Antibody Fv variants against bacterial ribosomal protein uS9

The target is uS9, a protein of the bacterial small ribosomal subunit. The site combines helical surfaces with neighbouring loops and strands, and presents hydrophobic, polar and charged side chains.

Target sequence: MIQESVATGRRKQAVSSVRLRSGNGKIDVNGKTLEQYFPLEVQRATILAPLRMLGDVNSFDLIIRVSGGGVQGQVIATRLGLARAVLQEKEDMKQELKAQGFLTRDPRKKERKKYGRKKARKSFQFSKR

Starting Fv: VH: EVQLVQSGAEVKKPGESLKISCKGSGYTFTNGNIGWVRQMPGKGLEWMGYIILRIDLTRYSEKFKVQVTISADKSISTAYLQWSSLKASDTAMYYCARGGNQDTGITAMDVWGQGTLVTVSS VL: DIVMTQTPLSLSVTPGQPASISCRSSQSLLDVLGLQLLHWYLQKPGQSPQLLIYEASNRFSGVPDRFSGSGSGTDFTLKISRVEAEDVGVYYCMQSLGPIYTFGQGTKVEIK

Predicted starting complex, target first:
């Protein structure tokens, strides 16, 4: 059972504190909904990618406090914080989280054009249909 | 080939306990959830609950939450549905189904077991 | 719990004619990732349910293109462009927004 996991992610000047617990899919970002704070679907999909490894995004509540940097920095800092919170809950997922680049501040080091793949595609590789 | 194979039909009396099984093969069992669905004779489908196998999180429909227990033994890729004391009204077909599978990315219940008929009569 | 209401509950169709089944939910099925968590299943006589359409409009592997799904929010539709004899059975919509999943009542489709 997930109790409550709290972790922090950083990207450039952005800092994001992510609190993860079992719940009903409620996500609070600085007092706003996820859609209100991160209006682009690609932003929300990027942030929540680590949760899809648990198999049901809508079974969890998130409380996110993010500050500093630009929006993209905040997105990556938040994904990192979430991935670290997931790791606290399930330590055996460490290798999978690392392979997807979710435990690094700059995931672009894992992506290159000679791979013949897009960044959005690889986020589904271990959970892809 | 991905399969869910359920235990065989059961004939029971009221008050007896029962544990039926659902064994997954052809995929990584912990990469999703297993749900249980009841279908009473001549009636529609009712979702009973599920288990998210990676974290052993169970959720139940309110109707079933004190009636049954959902569990799993991940070492043998098997999920279970269990009653401590059966009633005649538990007579039904019970299906297990895989859902939320990380490998497919499909949120729906995409693979179903063959069903286990449970008959409870005096 | 999210209530799922199907209409009609029974449908008798001449072979080759279209069929349309409506599913309405008591609240929006849009999740935080922008997915419509509404799915369609067919239970043929004597068989387990099988997935037809997932996430409102995606045909599952092996499902003929005469089946299509549409809709968003609270109103969803399954269409069969030309009903064939093998399409006989009971059709169910199901929501997986959760955490408690629910089915519609079912729509029995028969051939005239």
């Amino acid at each position: 059972m997930i109790q409550e996991s709290v972790a922090t992610g950083r990207r450039k000047q952005a800092v994001s504190s992510v609190r993860l617990r079992s719940g009903n899919g409620k996500i609070d970002v600085n007092g706003k909904t996820l859609e209100q704070y991160f209006p682009l679907e690609v932003q929300r999909a990027t942030i929540l990618a680590p949760l899809r490894m648990l198999g049901d995004v809508n079974s969890f509540d998130l409380i996110i406090r993010v500050s500093g940097g630009g929006v993209q920095g905040q997105v990556i800092a938040t994904r990192l914080g979430l991935a670290r919170a997931v790791l606290q809950e399930k330590e055996d997922m460490k290798q999978e989280l690392k392979a997807q680049g979710f435990l690094t501040r700059d995931p672009r080091k894992k992506e290159r054009k000679k791979y013949g793949r897009k960044k959005a595609r690889k986020s589904f590789q271990f959970s892809k249909r | 080939e991905v399969q869910l194979v359920q235990s065989g039909a059961e004939v029971k009396k009221p008050g007896e306990s029962l544990k039926i099984s659902c064994k997954g093969s052809g995929y990584t069992f912990t990469n999703g959830n297993i749900g249980w669905v009841r279908q009473m004779p001549g009636k529609g489908l009712e979702w009973m609950g599920y288990i998210i196998l990676r974290i052993d999180l169970t959720r139940y429909s309110e109707k079933f939450k004190v009636q049954v227990t959902i569990s799993a033994d991940k070492s043998i890729s098997t999920a279970y549905l269990q009653w401590s004391s059966l009633k005649a009204s538990d007579t039904a077909m019970y299906y297990c189904a895989r859902g939320g599978n990380q490998d497919t990315g499909i949120t729906a219940m995409d693979v179903w077991g063959q069903g286990t008929l449970v008959t409870v009569s005096s | 719990d999210i209530v799922m209401t199907q209409t009609p509950l029974s449908l008798s169709v001449t072979p080759g004619q279209p069929a349309s089944i409506s599913c309405r939910s008591s609240q929006s099925l849009l999740d935080v990732l922008g997915l419509q968590l509404l799915h369609w299943y067919l239970q043929k006589p004597g068989q387990s349910p099988q997935l037809l359409i997932y996430e409102a409009s995606n045909r599952f592997s092996g499902v003929p293109d005469r089946f299509s799904g549409s809709g968003s929010g609270t109103d969803f539709t399954l269409k069969i462009s030309r009903v064939e004899a093998e399409d006989v059975g009971v059709y169910y919509c199901m929501q997986s927004l959760g955490p408690i999943y629910t089915f519609g009542q079912g729509t029995k489709v028969e051939i005239k």

All structures and binding effects described here come from computational prediction, and none has been measured. HC and LC mark the antibody's heavy and light chains, and residues without a chain label belong to the target. Numbering is sequential along each chain and follows no antibody scheme. Each design is built on and compared with the baseline, the best variant up to that point.

LC Y101R, in CDR-L3, is predicted to be advantageous. The tyrosine hydrogen bonds to D56 in a target loop, whereas the arginine forms a salt bridge with it. Charge pairing probably outweighs the packing lost elsewhere, between HC R54 and K90 and between LC V32 and both I27 and L48. The replacement enters the baseline.

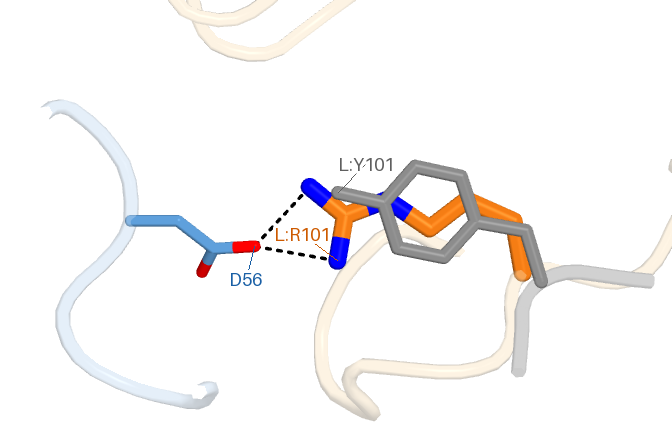
LC Y101R beside target D56, with the old side chain in gray, the new one in orange and target residues in blue. Each close-up shows one of several predicted models, with close polar atoms joined by dashes; the text follows the consensus of the predictions, so the two can differ.

In the same loop, LC L97R is also predicted to be advantageous and is carried forward. The backbone hydrogen bond to N58 persists, and arginine adds a side-chain hydrogen bond that leucine cannot offer. The pose shifts, bringing HC I52 and HC R54 against L54 and letting HC N33 bond to its backbone, while HC R54 loses its backbone bond to K90. The benefit may come from both the local bond and this reseating.

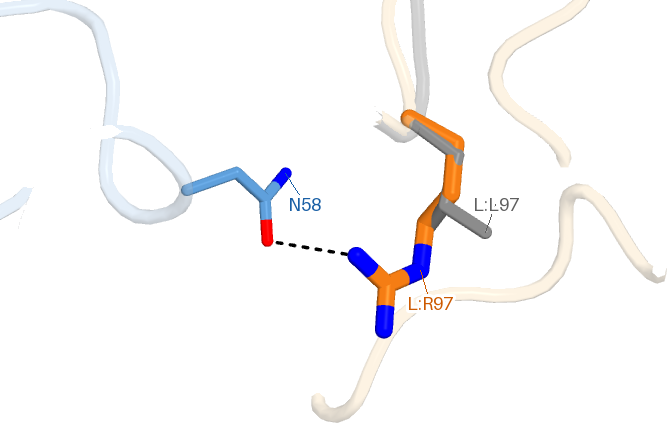
LC L97R with target N58.

HC R54N, in CDR-H2, is predicted to be damaging. Arginine lies against L54 and M93 and forms a salt bridge with E96. The shorter, neutral asparagine trades these for a hydrogen bond to the M53 backbone, apparently a poor exchange. As the pose moves, HC N33 also loses its bond to L54, and LC L33 leaves R52. The baseline keeps arginine.

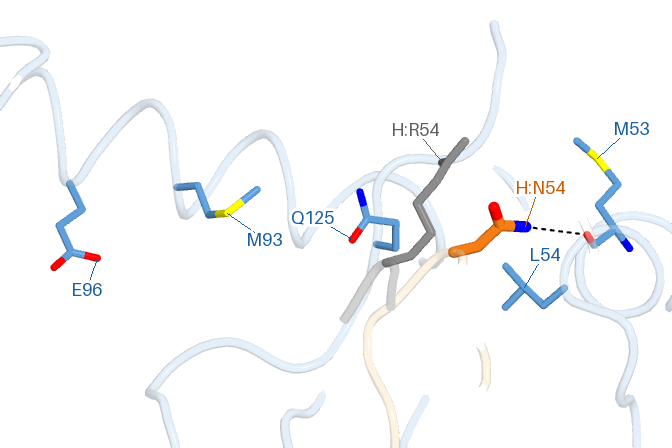
HC R54N among target M53, L54, M93 and E96.

For LC G98K in CDR-L3, the predicted effect is advantageous. Glycine has no consistent target contact, the lysine only grazes N24, and HC I52 loses its packing against L54. These contacts do not explain the gain. The lysine joins the baseline.

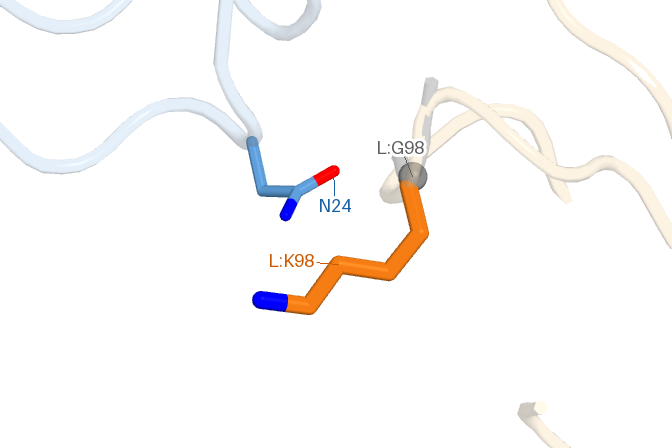
LC G98K with target N24.

LC V32A, in CDR-L1, is predicted to be tolerated, with essentially no change. Alanine gives up valine's packing against L34 and E35 but keeps the backbone hydrogen bond to R44 in a shifted pose. This suggests that the main chain matters more here than the side chain. Valine stays in the baseline.

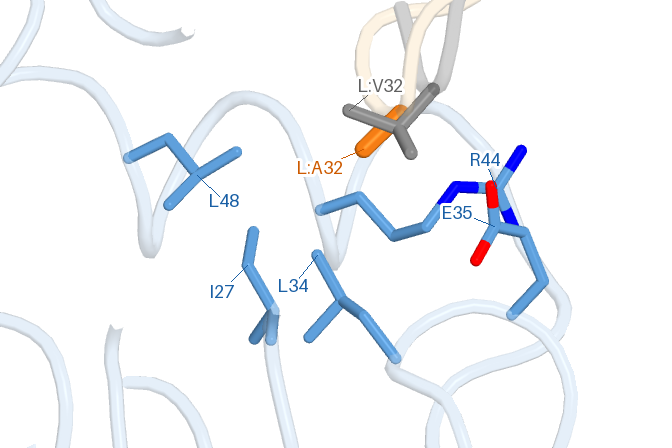
LC V32A with target I27, L34, E35, R44 and L48.

The prediction for HC I55V in CDR-H2 is neutral. Isoleucine touches I2, L54, F60 and K90, while the smaller valine retains only F60. The contact with that aromatic ring may be the useful part of the set. The replacement is not adopted.

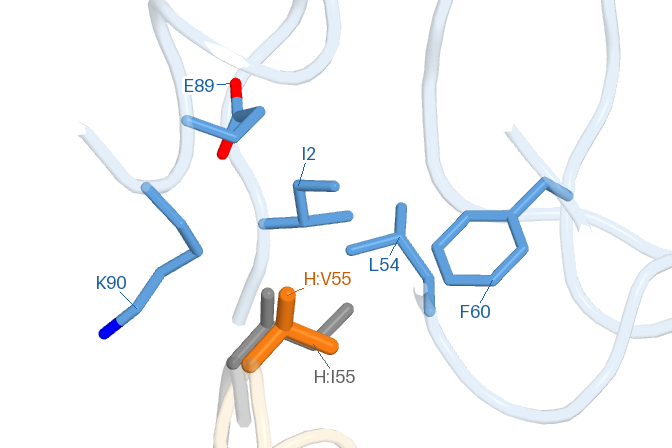
HC I55V with target I2, L54, F60 and K90.

HC I52H, also in CDR-H2, is predicted to be damaging. Isoleucine rests against F60, whereas histidine packs against L54 and hydrogen bonds to its backbone. The pose changes, and HC Y50 loses its hydrogen bond to D56. The new polar contact seems insufficient to repay that loss and the hydrophobic contact with F60, so the baseline stands.

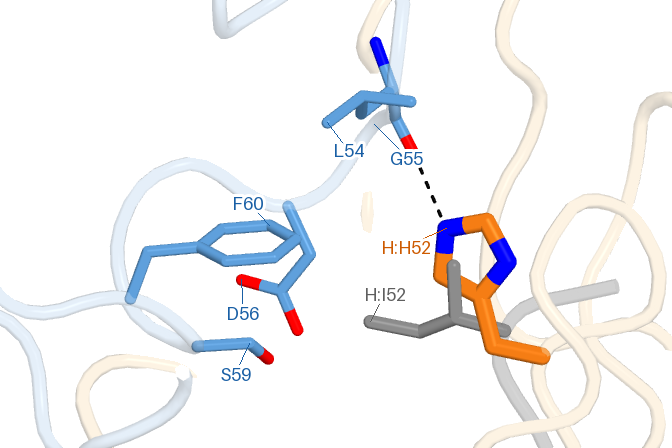
HC I52H with target L54, G55, D56, S59 and F60.

Together, LC L35R/P99L are predicted to be severely damaging. At LC 35 in CDR-L1, leucine's packing against R117 gives way to a marginal arginine contact with N58. At LC 99 in CDR-L3, proline fits against N24, N58 and S59, while leucine keeps the S59 packing and bonds to N24 through its own backbone. The Fv shifts, and HC R59 loses hydrogen bonds to N24 and the G23 backbone. The cost cannot be assigned to either replacement alone, and neither is kept.

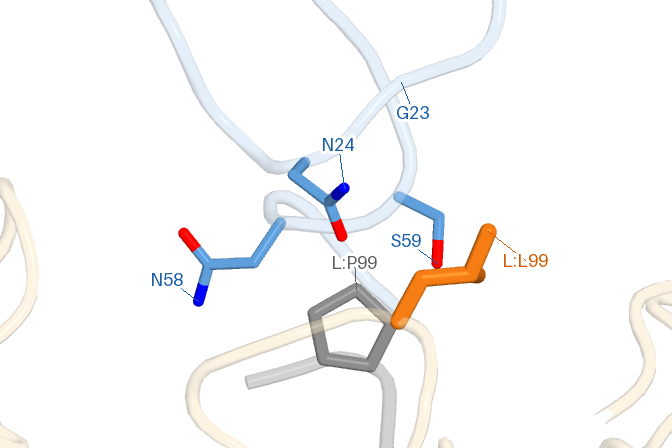
LC P99L with target G23, N24, N58 and S59.

The pair HC N33Y/D56E is predicted to be advantageous. In CDR-H1, HC N33 skims G55 and D56, and the tyrosine skims only G55. In CDR-H2, HC D56 has a faint contact with M1, whereas the longer glutamate reaches a salt bridge with K90. The pose adjusts, restoring HC I52 against L54 and adding a hydrogen bond from HC R59 to S59. The salt bridge is a plausible contributor, although neither replacement is tested separately. Both enter the baseline.

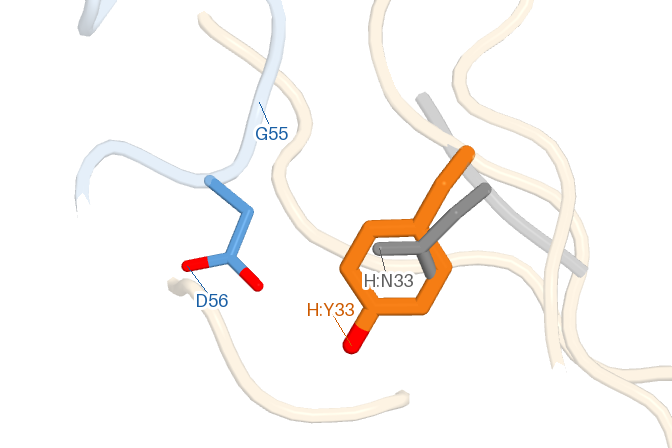
HC N33Y with target G55 and D56.

LC P99T/R101H is predicted to be strongly damaging. Threonine exchanges proline's packing for hydrogen bonds to N24 and the N58 backbone. Histidine, shorter than arginine and mostly uncharged at neutral pH, hardly reaches D56, and the salt bridge disappears. HC R59 also loses a hydrogen bond to S59. Loss of the charge pair would fit the earlier benefit of LC Y101R, but the threonine may share responsibility. The baseline is unchanged.

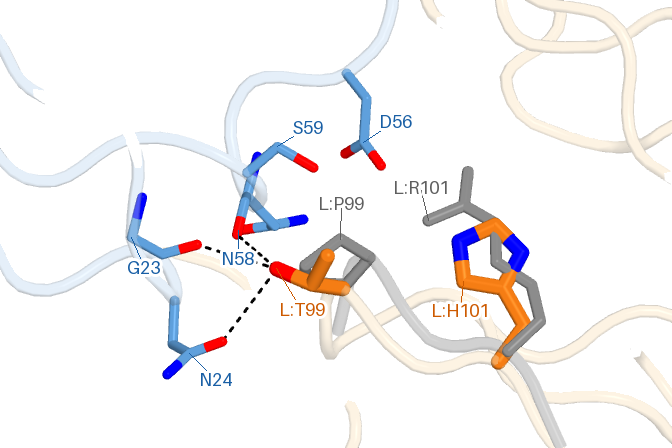
LC P99T/R101H with target G23, N24, D56, N58 and S59.

On its own, LC P99Y is predicted to be tolerated, about level with the baseline. Tyrosine preserves packing against N24 and S59, though not N58. The LC S96 backbone picks up a hydrogen bond to N58, and LC L33 loses contact with L48. Another ring can apparently do much of proline's work here, but proline is retained.

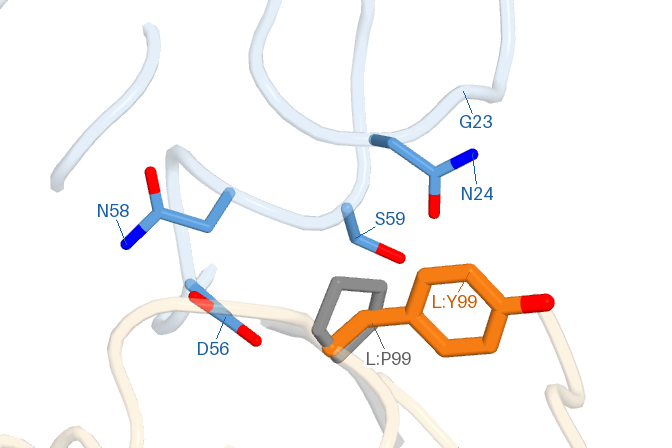
LC P99Y with target G23, N24, D56, N58 and S59.

With LC P99D, the predicted effect is severely damaging. No reliable bound arrangement emerges, so there are no new contacts to compare with proline's packing against N24, N58 and S59. Aspartate may supply too little nonpolar surface while placing negative charge near the loop that carries target D56. It is not carried forward.

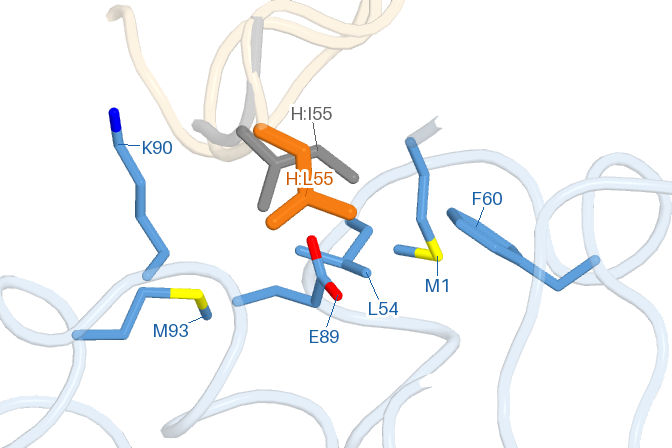
LC P99D laid onto the baseline pose, with target G23, N24, D56, N58 and S59.

HC R54N, repeated on the current baseline, is predicted to be highly damaging. Here arginine packs against L54, M93 and E96 and pairs with the E96 charge. The asparagine variant cannot be placed on the target with confidence. Its penalty in both backgrounds suggests that arginine's reach and charge matter, and arginine remains.

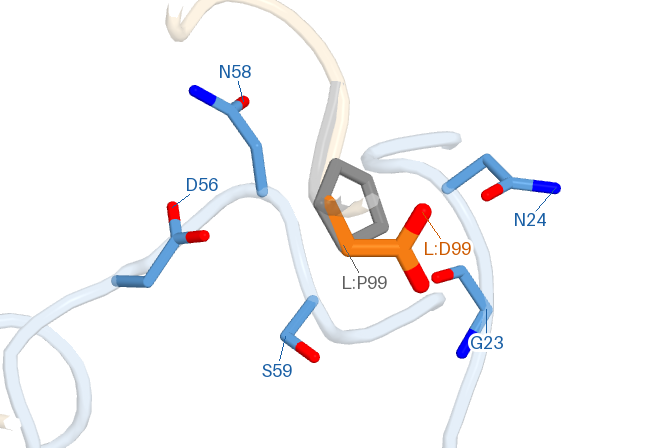

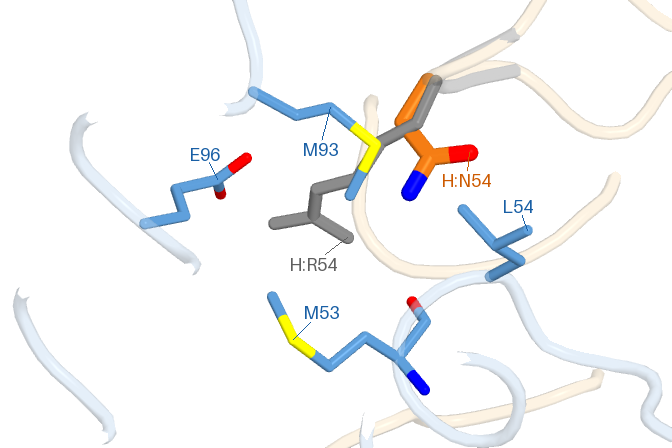

HC R54N laid onto the baseline pose, with target M53, L54, M93 and E96.

The best design overall combines HC N33Y/D56E with LC L97R/G98K/Y101R. It is predicted to bind far better than the starting Fv, and its interface is modelled with confidence.

Final Fv: VH: EVQLVQSGAEVKKPGESLKISCKGSGYTFTNGYIGWVRQMPGKGLEWMGYIILRIELTRYSEKFKVQVTISADKSISTAYLQWSSLKASDTAMYYCARGGNQDTGITAMDVWGQGTLVTVSS VL: DIVMTQTPLSLSVTPGQPASISCRSSQSLLDVLGLQLLHWYLQKPGQSPQLLIYEASNRFSGVPDRFSGSGSGTDFTLKISRVEAEDVGVYYCMQSRKPIRTFGQGTKVEIK

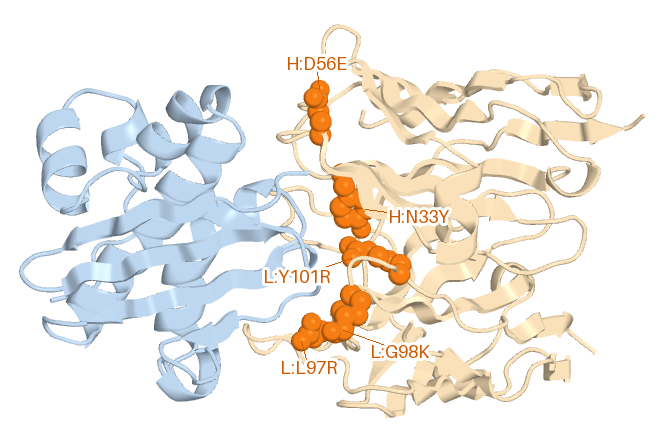
The whole final complex, with the target in pale blue, the Fv in pale orange and side chains that differ from the start as orange spheres.

The predictions favor a binder that combines complementary charges with hydrophobic packing around L54 and F60. Long, positive side chains suit LC 101, facing D56, and HC 54, facing E96. Glutamate at HC 56 pairs with K90, although its benefit is seen only alongside HC Y33. Aliphatic residues at HC 52, HC 55 and HC 57 cover F60, and valine suffices at HC 55. HC Y50, HC R59 and LC R97 supply hydrogen bonds along the stretch from D56 to S59. Lysine is preferred to glycine at LC 98 and bonds to the N24 backbone in the final model. LC 99 does best with proline or tyrosine against N24 and S59, while LC 32 can shrink to alanine and keep its backbone bond to R44.

The same predictions argue against asparagine at HC 54, histidine at HC 52, aspartate at LC 99, and the combinations LC L35R/P99L and LC P99T/R101H. In these variants, a new hydrogen bond does not make up for an established salt bridge or packing contact that is given away.